The target is a HicA-family toxin, the toxin component of a toxin-antitoxin system from Bifidobacteriaceae. Its binding site centres on a helix bearing both nonpolar and positively charged side chains, with strands and loops alongside.

Target sequence: MQCLFTELINRHILICVKRKELEKKLNQLARSTNRQITWSEGGNHSKVCIGELATTVPRHNEINELTARSIIRYFERNLQA

Starting minibinder, 73 residues: SPEEEEEIEVLLDFAPLMALATGDPIDEINMFLYEYIKSGGKLPKDATEAQKKWVKAFEAYLAKVRAAKAAQQ

Structure prediction before any mutation:
């Protein structure tokens, strides 16, 4: 029972989202808050800016769901709507 | 658990800040600290110096969030 429960929790952290879906969400958030969205590319990470807020996004086509949630939540909590 | 859920919510806010400040990979920060929370705060014996840094910063951040909530009551 404990091993199966642990496997279910760990599978949640392995869920990935498409980078395009994350980009779509961030575009929607920038639009809904009437802010500019820009991207710049680095070696291993992209940098995304919405208004004056910035963070990093992995350059992979699929992004860990927890990380995608972090990025979206960061902008949601810190942007004025 | 309610305690784990709180810590995961705090982690979601913490990881972008830590990644931006240090240049460390945001997905590695999130995944490692998620497992740290799920283990009940157990630091692996083979934790890297970066991972120890993340834990120390996360615990400090979590303590500040909790203190701010207490001050509002």
């Amino acid at each position: 029972m404990q091993c199966l429960f642990t496997e279910l929790i760990n599978r949640h952290i392995l869920i990935c989202v498409k980078r395009k879906e994350l980009e779509k969400k961030l575009n929607q958030l920038a639009r809904s808050t009437n802010r500019q969205i820009t991207w710049s590319e680095g070696g291993n990470h992209s940098k995304v800016c919405i208004g004056e807020l910035a963070t990093t996004v992995p350059r992979h086509n699929e992004i860990n769901e927890l990380t995608a949630r972090s990025i979206i939540r960061y902008f949601e909590r810190n942007l004025q709507a | 658990s309610p305690e784990e859920e709180e810590e995961i919510e705090v982690l979601l806010d913490f990881a972008p800040l830590m990644a931006l400040a240090t240049g460390d990979p945001i997905d590695e920060i999130n995944m490692f600290l998620y497992e740290y929370i799920k283990s009940g705060g157990k630091l692996p014996k083979d934790a890297t110096e970066a991972q120890k840094k993340w834990v120390k910063a996360f615990e400090a951040y979590l303590a500040k969030v909790r203190a701010a909530k207490a001050a509002q009551q």

All structures and binding effects here come from computation, and none is an experimental result.

At the start, binder helix 1 lays Leu12, Pro16 and Leu17 against the target helix, while its Glu9 and Asp13 pair with target arginines. Binder helix 2 contributes Ile26, Asp27, Asn30, Met31 and Tyr34. Each candidate is compared with the parent, meaning the best design so far.

## Candidate 1: L12H

L12H is predicted to impair binding. The parent's Leu12 rests against target Leu66, Arg69, Ser70 and Arg73. Histidine still hydrogen-bonds to Ser70 but gives up Leu66, and binder Asp13 loses its salt bridge to target Arg73. A polar ring probably suits this surface less well than an aliphatic chain.

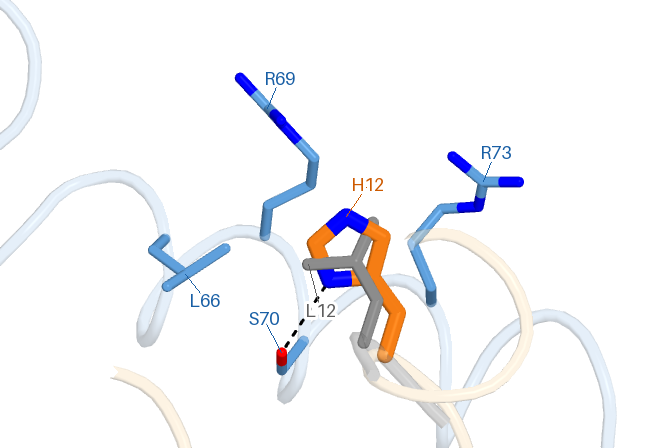
L12H beside target Leu66, Arg69, Ser70 and Arg73, with the old side chain gray, the new one orange and target residues blue. Only one of the repeated predictions is pictured each time, with dashes for its possible hydrogen bonds; the text follows the consensus of the predictions, so the two can differ.

## Candidate 2: L12P

With L12P, computed binding goes down. The complex cannot be modelled reliably, so the new contacts are unknown. Proline lacks both leucine's reach and a backbone NH, and may distort helix 1.

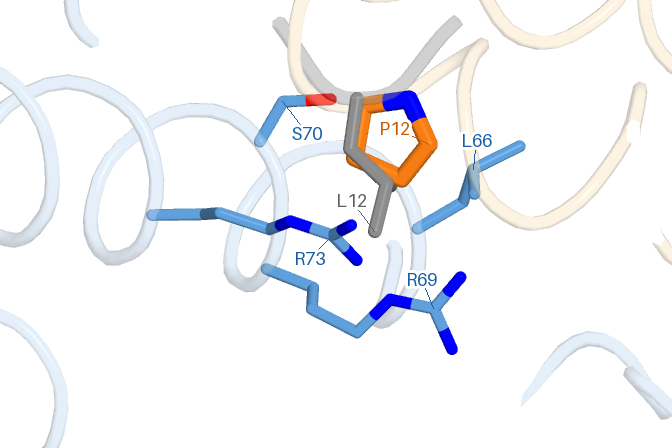
L12P with target Leu66, Arg69, Ser70 and Arg73.

## Candidate 3: Y34V

Y34V brings a predicted loss. Binder Tyr34, on helix 2, spans target Ile13 and Leu66, whereas valine reaches only Ile13. Contacts also change along helix 1, where those gained do not rescue the candidate. Valine seems too short to cover both nonpolar partners.

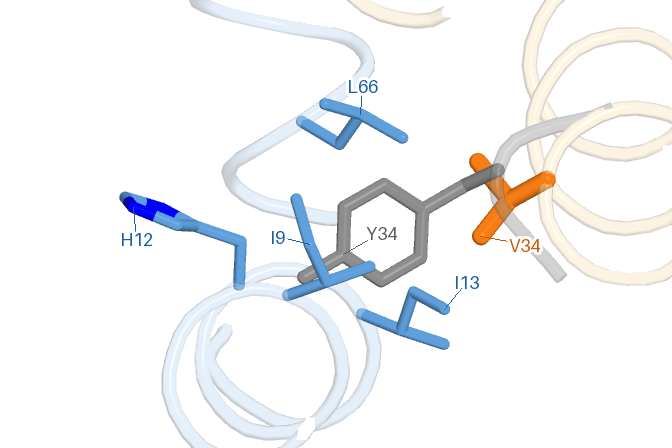
Y34V near target Ile9, His12, Ile13 and Leu66.

## Candidate 4: Y34I

The Y34I candidate is predicted to bind much more weakly, and it yields no trustworthy binding geometry. Hydrophobicity alone apparently cannot replace the tyrosine ring against target Ile13 and Leu66. Why isoleucine costs more than valine is unclear.

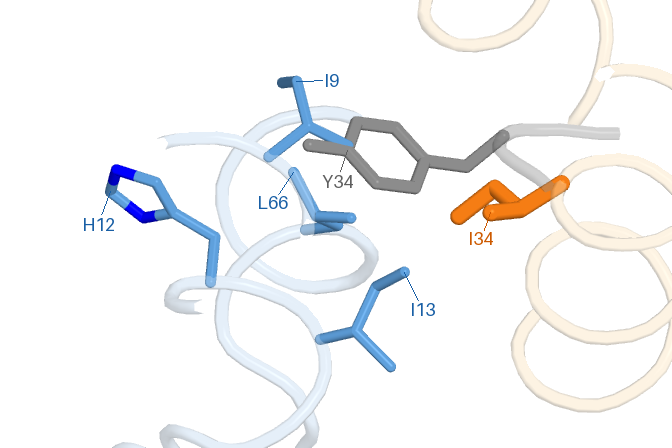
Y34I near target Ile9, His12, Ile13 and Leu66.

## Candidate 5: M31K

Computed binding falls with M31K. On binder helix 2, methionine lies against target Ile13 and Asn64; lysine leaves Ile13 and only grazes Asn64. Its charged tip is probably a poor substitute for methionine's nonpolar end beside an isoleucine.

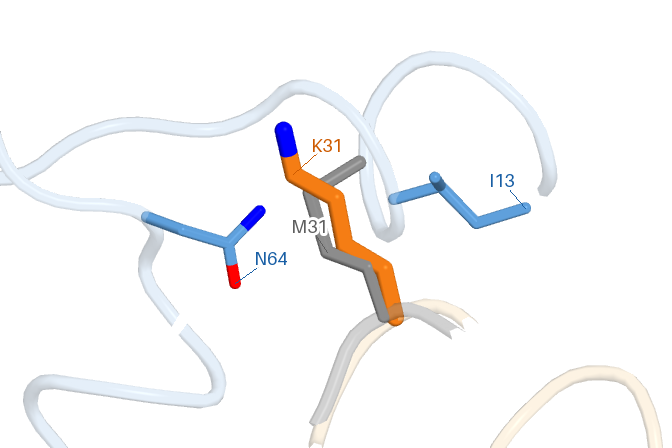
M31K beside target Ile13 and Asn64.

## Candidate 6: L11F

L11F is predicted to weaken binding. Binder Leu11 sits at the margin of the interface, just brushing target Leu66 and Ser70. A rigid phenyl ring might crowd that margin, but the modelled complex is too uncertain to tell.

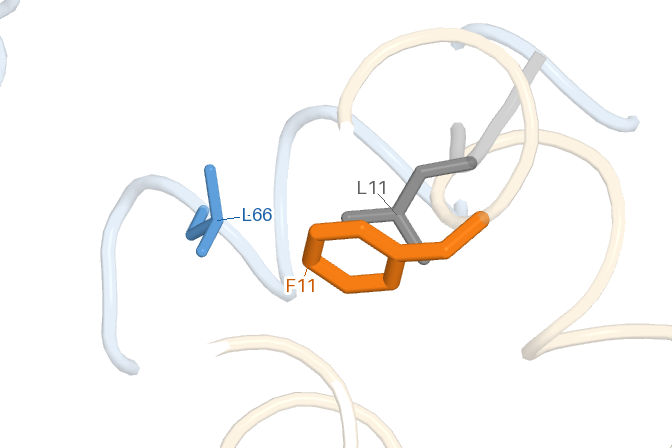
L11F next to target Leu66.

## Candidate 7: Y34M

Y34M gives a predicted loss, with no dependable placement on the target. Methionine is long and nonpolar, but flexible. Taken with valine and isoleucine, it suggests that target Ile13 and Leu66 prefer tyrosine's broad, flat surface.

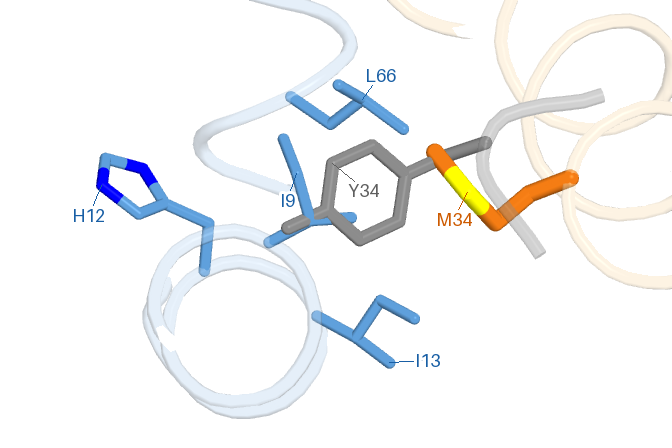
Y34M with target Ile9, His12, Ile13 and Leu66.

## Candidate 8: L12K

Computed binding drops sharply with L12K. No reliable structure emerges, but the mutation puts a positive charge where leucine meets target Leu66, Arg69 and Arg73. Repulsion from the arginines and poorer nonpolar packing are plausible causes.

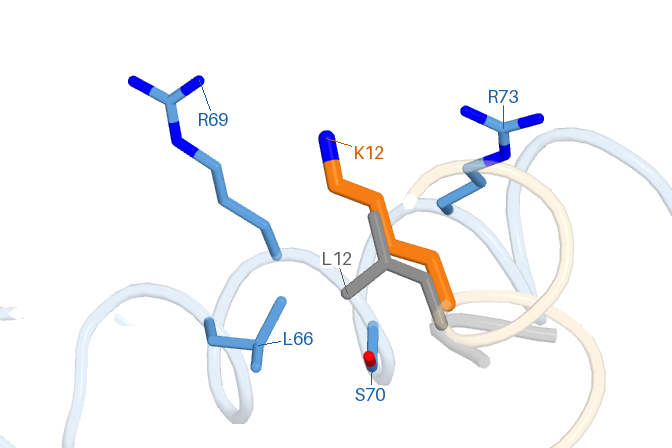
L12K among target Leu66, Arg69, Ser70 and Arg73.

## Candidate 9: I26F

I26F produces a large predicted loss. Binder Ile26, at the start of helix 2, nestles against target Pro58 and Thr67. Phenylalanine may be too bulky for that space, although its contacts cannot be assigned with confidence.

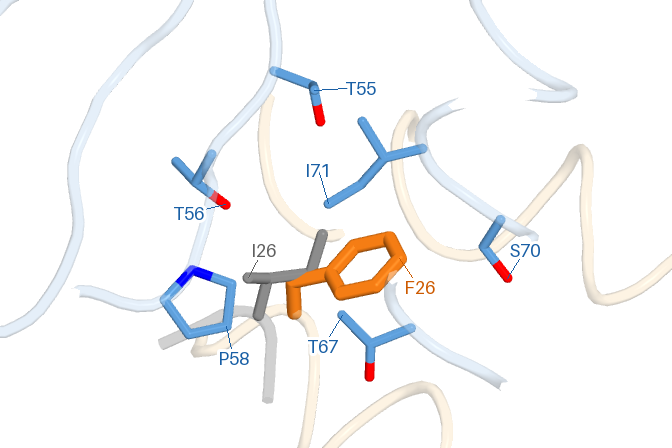
I26F with target Thr55, Thr56, Pro58, Thr67, Ser70 and Ile71.

## Candidate 10: E35A

E35A leaves computed binding about the same. On binder helix 2, glutamate only skims target Ile13, and alanine is similarly loose against target Leu8, so the position appears peripheral. The starting design remains the parent.

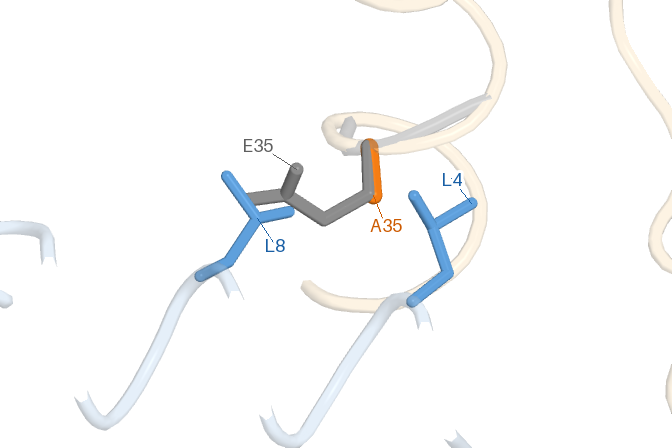
E35A near target Leu4 and Leu8, with the old binder superimposed on the new pose.

## Candidate 11: L20G

L20G is predicted to improve binding. Leu20, on binder helix 1, makes only glancing contact with target strand residues Ala54 and Thr55. Glycine is likewise marginal against these and target Lys47.

The main changes lie elsewhere. Binder Ala19 now rests on target Thr56, and backbone hydrogen bonds appear between binder Asp24 and target Thr56 and between binder Glu9 and target Arg73. In exchange, binder Asp13 and Ile26 lose packing against target Arg73 and Pro58, respectively. Removing the side chain plausibly lets neighbouring residues settle closer to the strand, outweighing glycine's usual cost in a helix. L20G is carried forward.

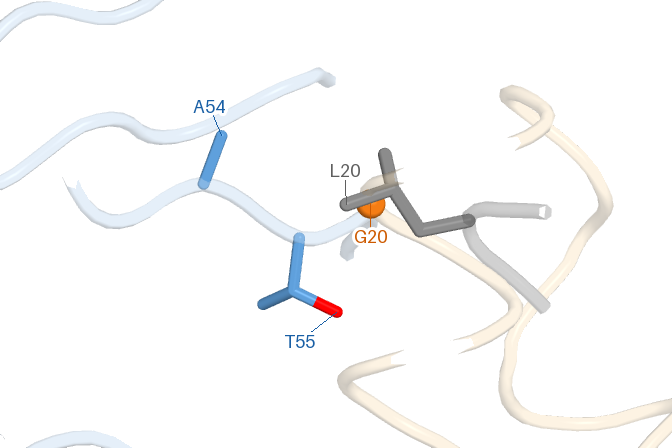
L20G opposite target Ala54 and Thr55.

## Candidate 12: L12I

Adding L12I yields a predicted gain. Like leucine, isoleucine contacts target Leu66, Arg69, Ser70 and Arg73 and keeps the backbone hydrogen bond to Ser70. These unchanged partners do not explain the gain, though branching nearer the backbone may give a snugger fit. The parent becomes L20G+L12I.

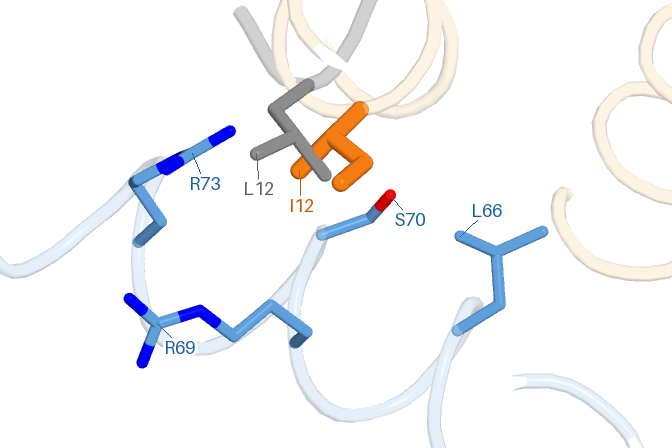
L12I against target Leu66, Arg69, Ser70 and Arg73.

## Candidate 13: K42R

K42R makes no appreciable difference to predicted binding. In this binder loop, neither positively charged side chain holds a lasting contact with the target. The mutation is not kept.

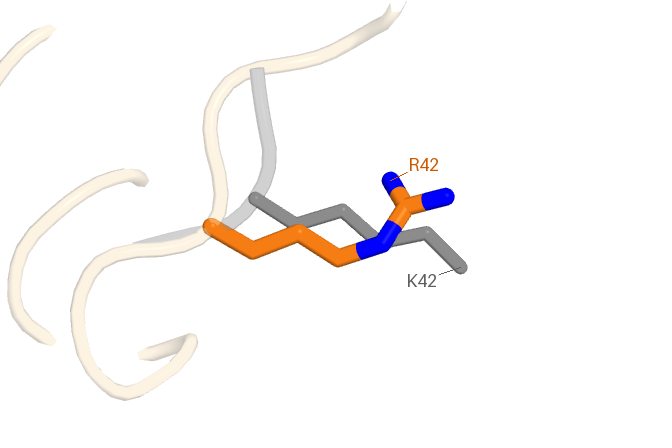
K42R, with no target residue near enough to draw.

## Candidate 14: E9Q

The E9Q candidate is predicted to bind more weakly. Glu9, on binder helix 1, forms a salt bridge and a backbone hydrogen bond with target Arg73. Glutamine keeps the backbone bond but replaces the salt bridge with an ordinary hydrogen bond. Since the two side chains are similar in size, the lost negative charge is the likely cause.

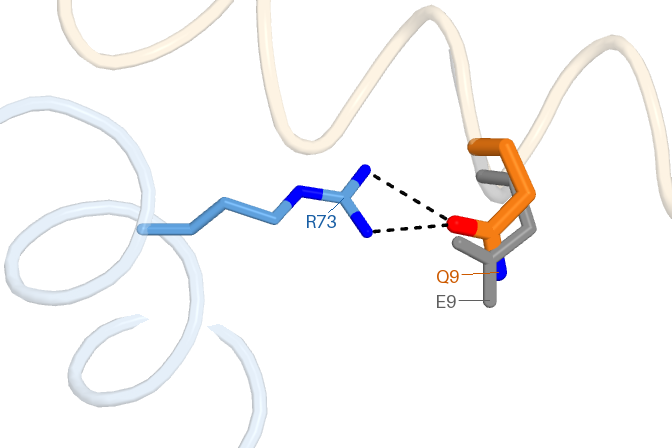
E9Q facing target Arg73.

## Candidate 15: K38R

Computed binding is essentially unchanged by K38R. Neither lysine nor arginine engages the target consistently from this part of binder helix 2, and the parent stays as it is.

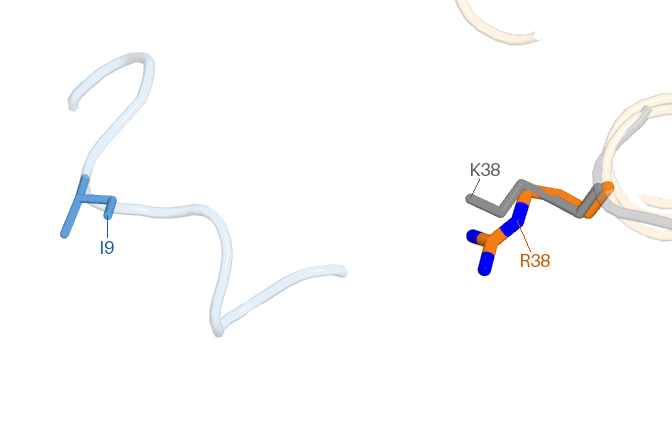
K38R near target Ile9.

## Candidate 16: G20K

G20K is predicted to impair binding. Where glycine lightly touches target Ala54 and Thr55, lysine hydrogen-bonds to target Tyr74, and binder Met31 and Tyr34 pick up target Leu14. However, binder Pro16 loses its backbone hydrogen bond to target Thr55, while binder Leu17 and Ala19 come away from target Tyr74 and Thr56, respectively. As with leucine, a long side chain here seems to hinder a close approach to the strand.

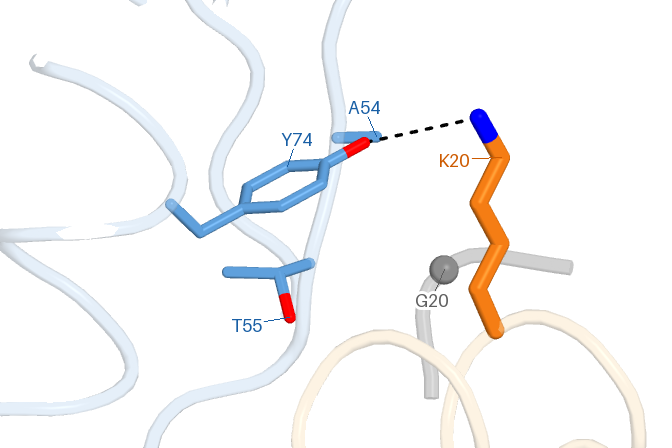
G20K with target Ala54, Thr55 and Tyr74.

## Candidate 17: N30Y

With N30Y, computed binding goes down steeply. Asn30, on binder helix 2, lies against target Leu66 and hydrogen-bonds to target Thr67 and Ser70. Tyrosine retains only Ser70, and the binder shifts: its Glu9 loses the salt bridge to target Arg73, and its Ile12 parts from target Arg69 and Arg73. The ring probably cannot fit where the small amide sits, so the disturbance spreads to helix 1.

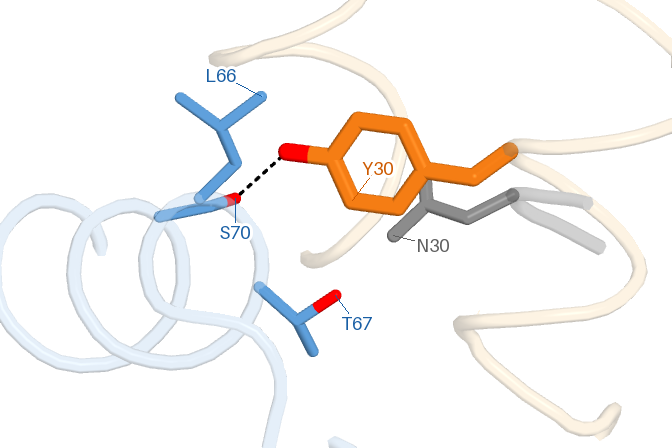
N30Y beside target Leu66, Thr67 and Ser70.

## What the target asks of a binder

The best design is L20G+L12I, which has a confidently modelled interface and is predicted to bind much more tightly than the start.

Final sequence: SPEEEEEIEVLIDFAPLMAGATGDPIDEINMFLYEYIKSGGKLPKDATEAQKKWVKAFEAYLAKVRAAKAAQQ

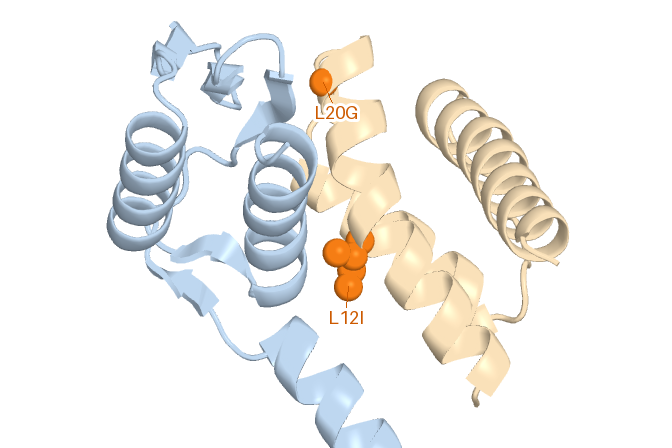
The final complex, with the target pale blue, the binder pale orange and the L12I and L20G sites as orange spheres.

On binder helix 1, the predictions favor a branched aliphatic residue at position 12, isoleucine ahead of leucine, against target Leu66, Arg69, Ser70 and Arg73. They also favor a negative charge at position 9 for target Arg73, and glycine at position 20 opposite the target strand. Binder Asp13 pairs with target Arg73 and Arg77, and binder Pro16 and Leu17 cover target Tyr74, though none of these three is tested by mutation.

On binder helix 2, the preferred residues among those tried are isoleucine at 26, a compact hydrogen-bonding asparagine at 30 and an aromatic tyrosine at 34. Methionine is favored over lysine at 31, although it is not a main contact in the final model. Binder positions 35, 38 and 42 tolerate the single substitution tried at each.

The predictions argue against aromatic bulk at binder positions 11, 26 and 30; histidine, lysine or proline at 12; neutralizing Glu9; trading Tyr34 for a smaller nonpolar residue; and long side chains at 20.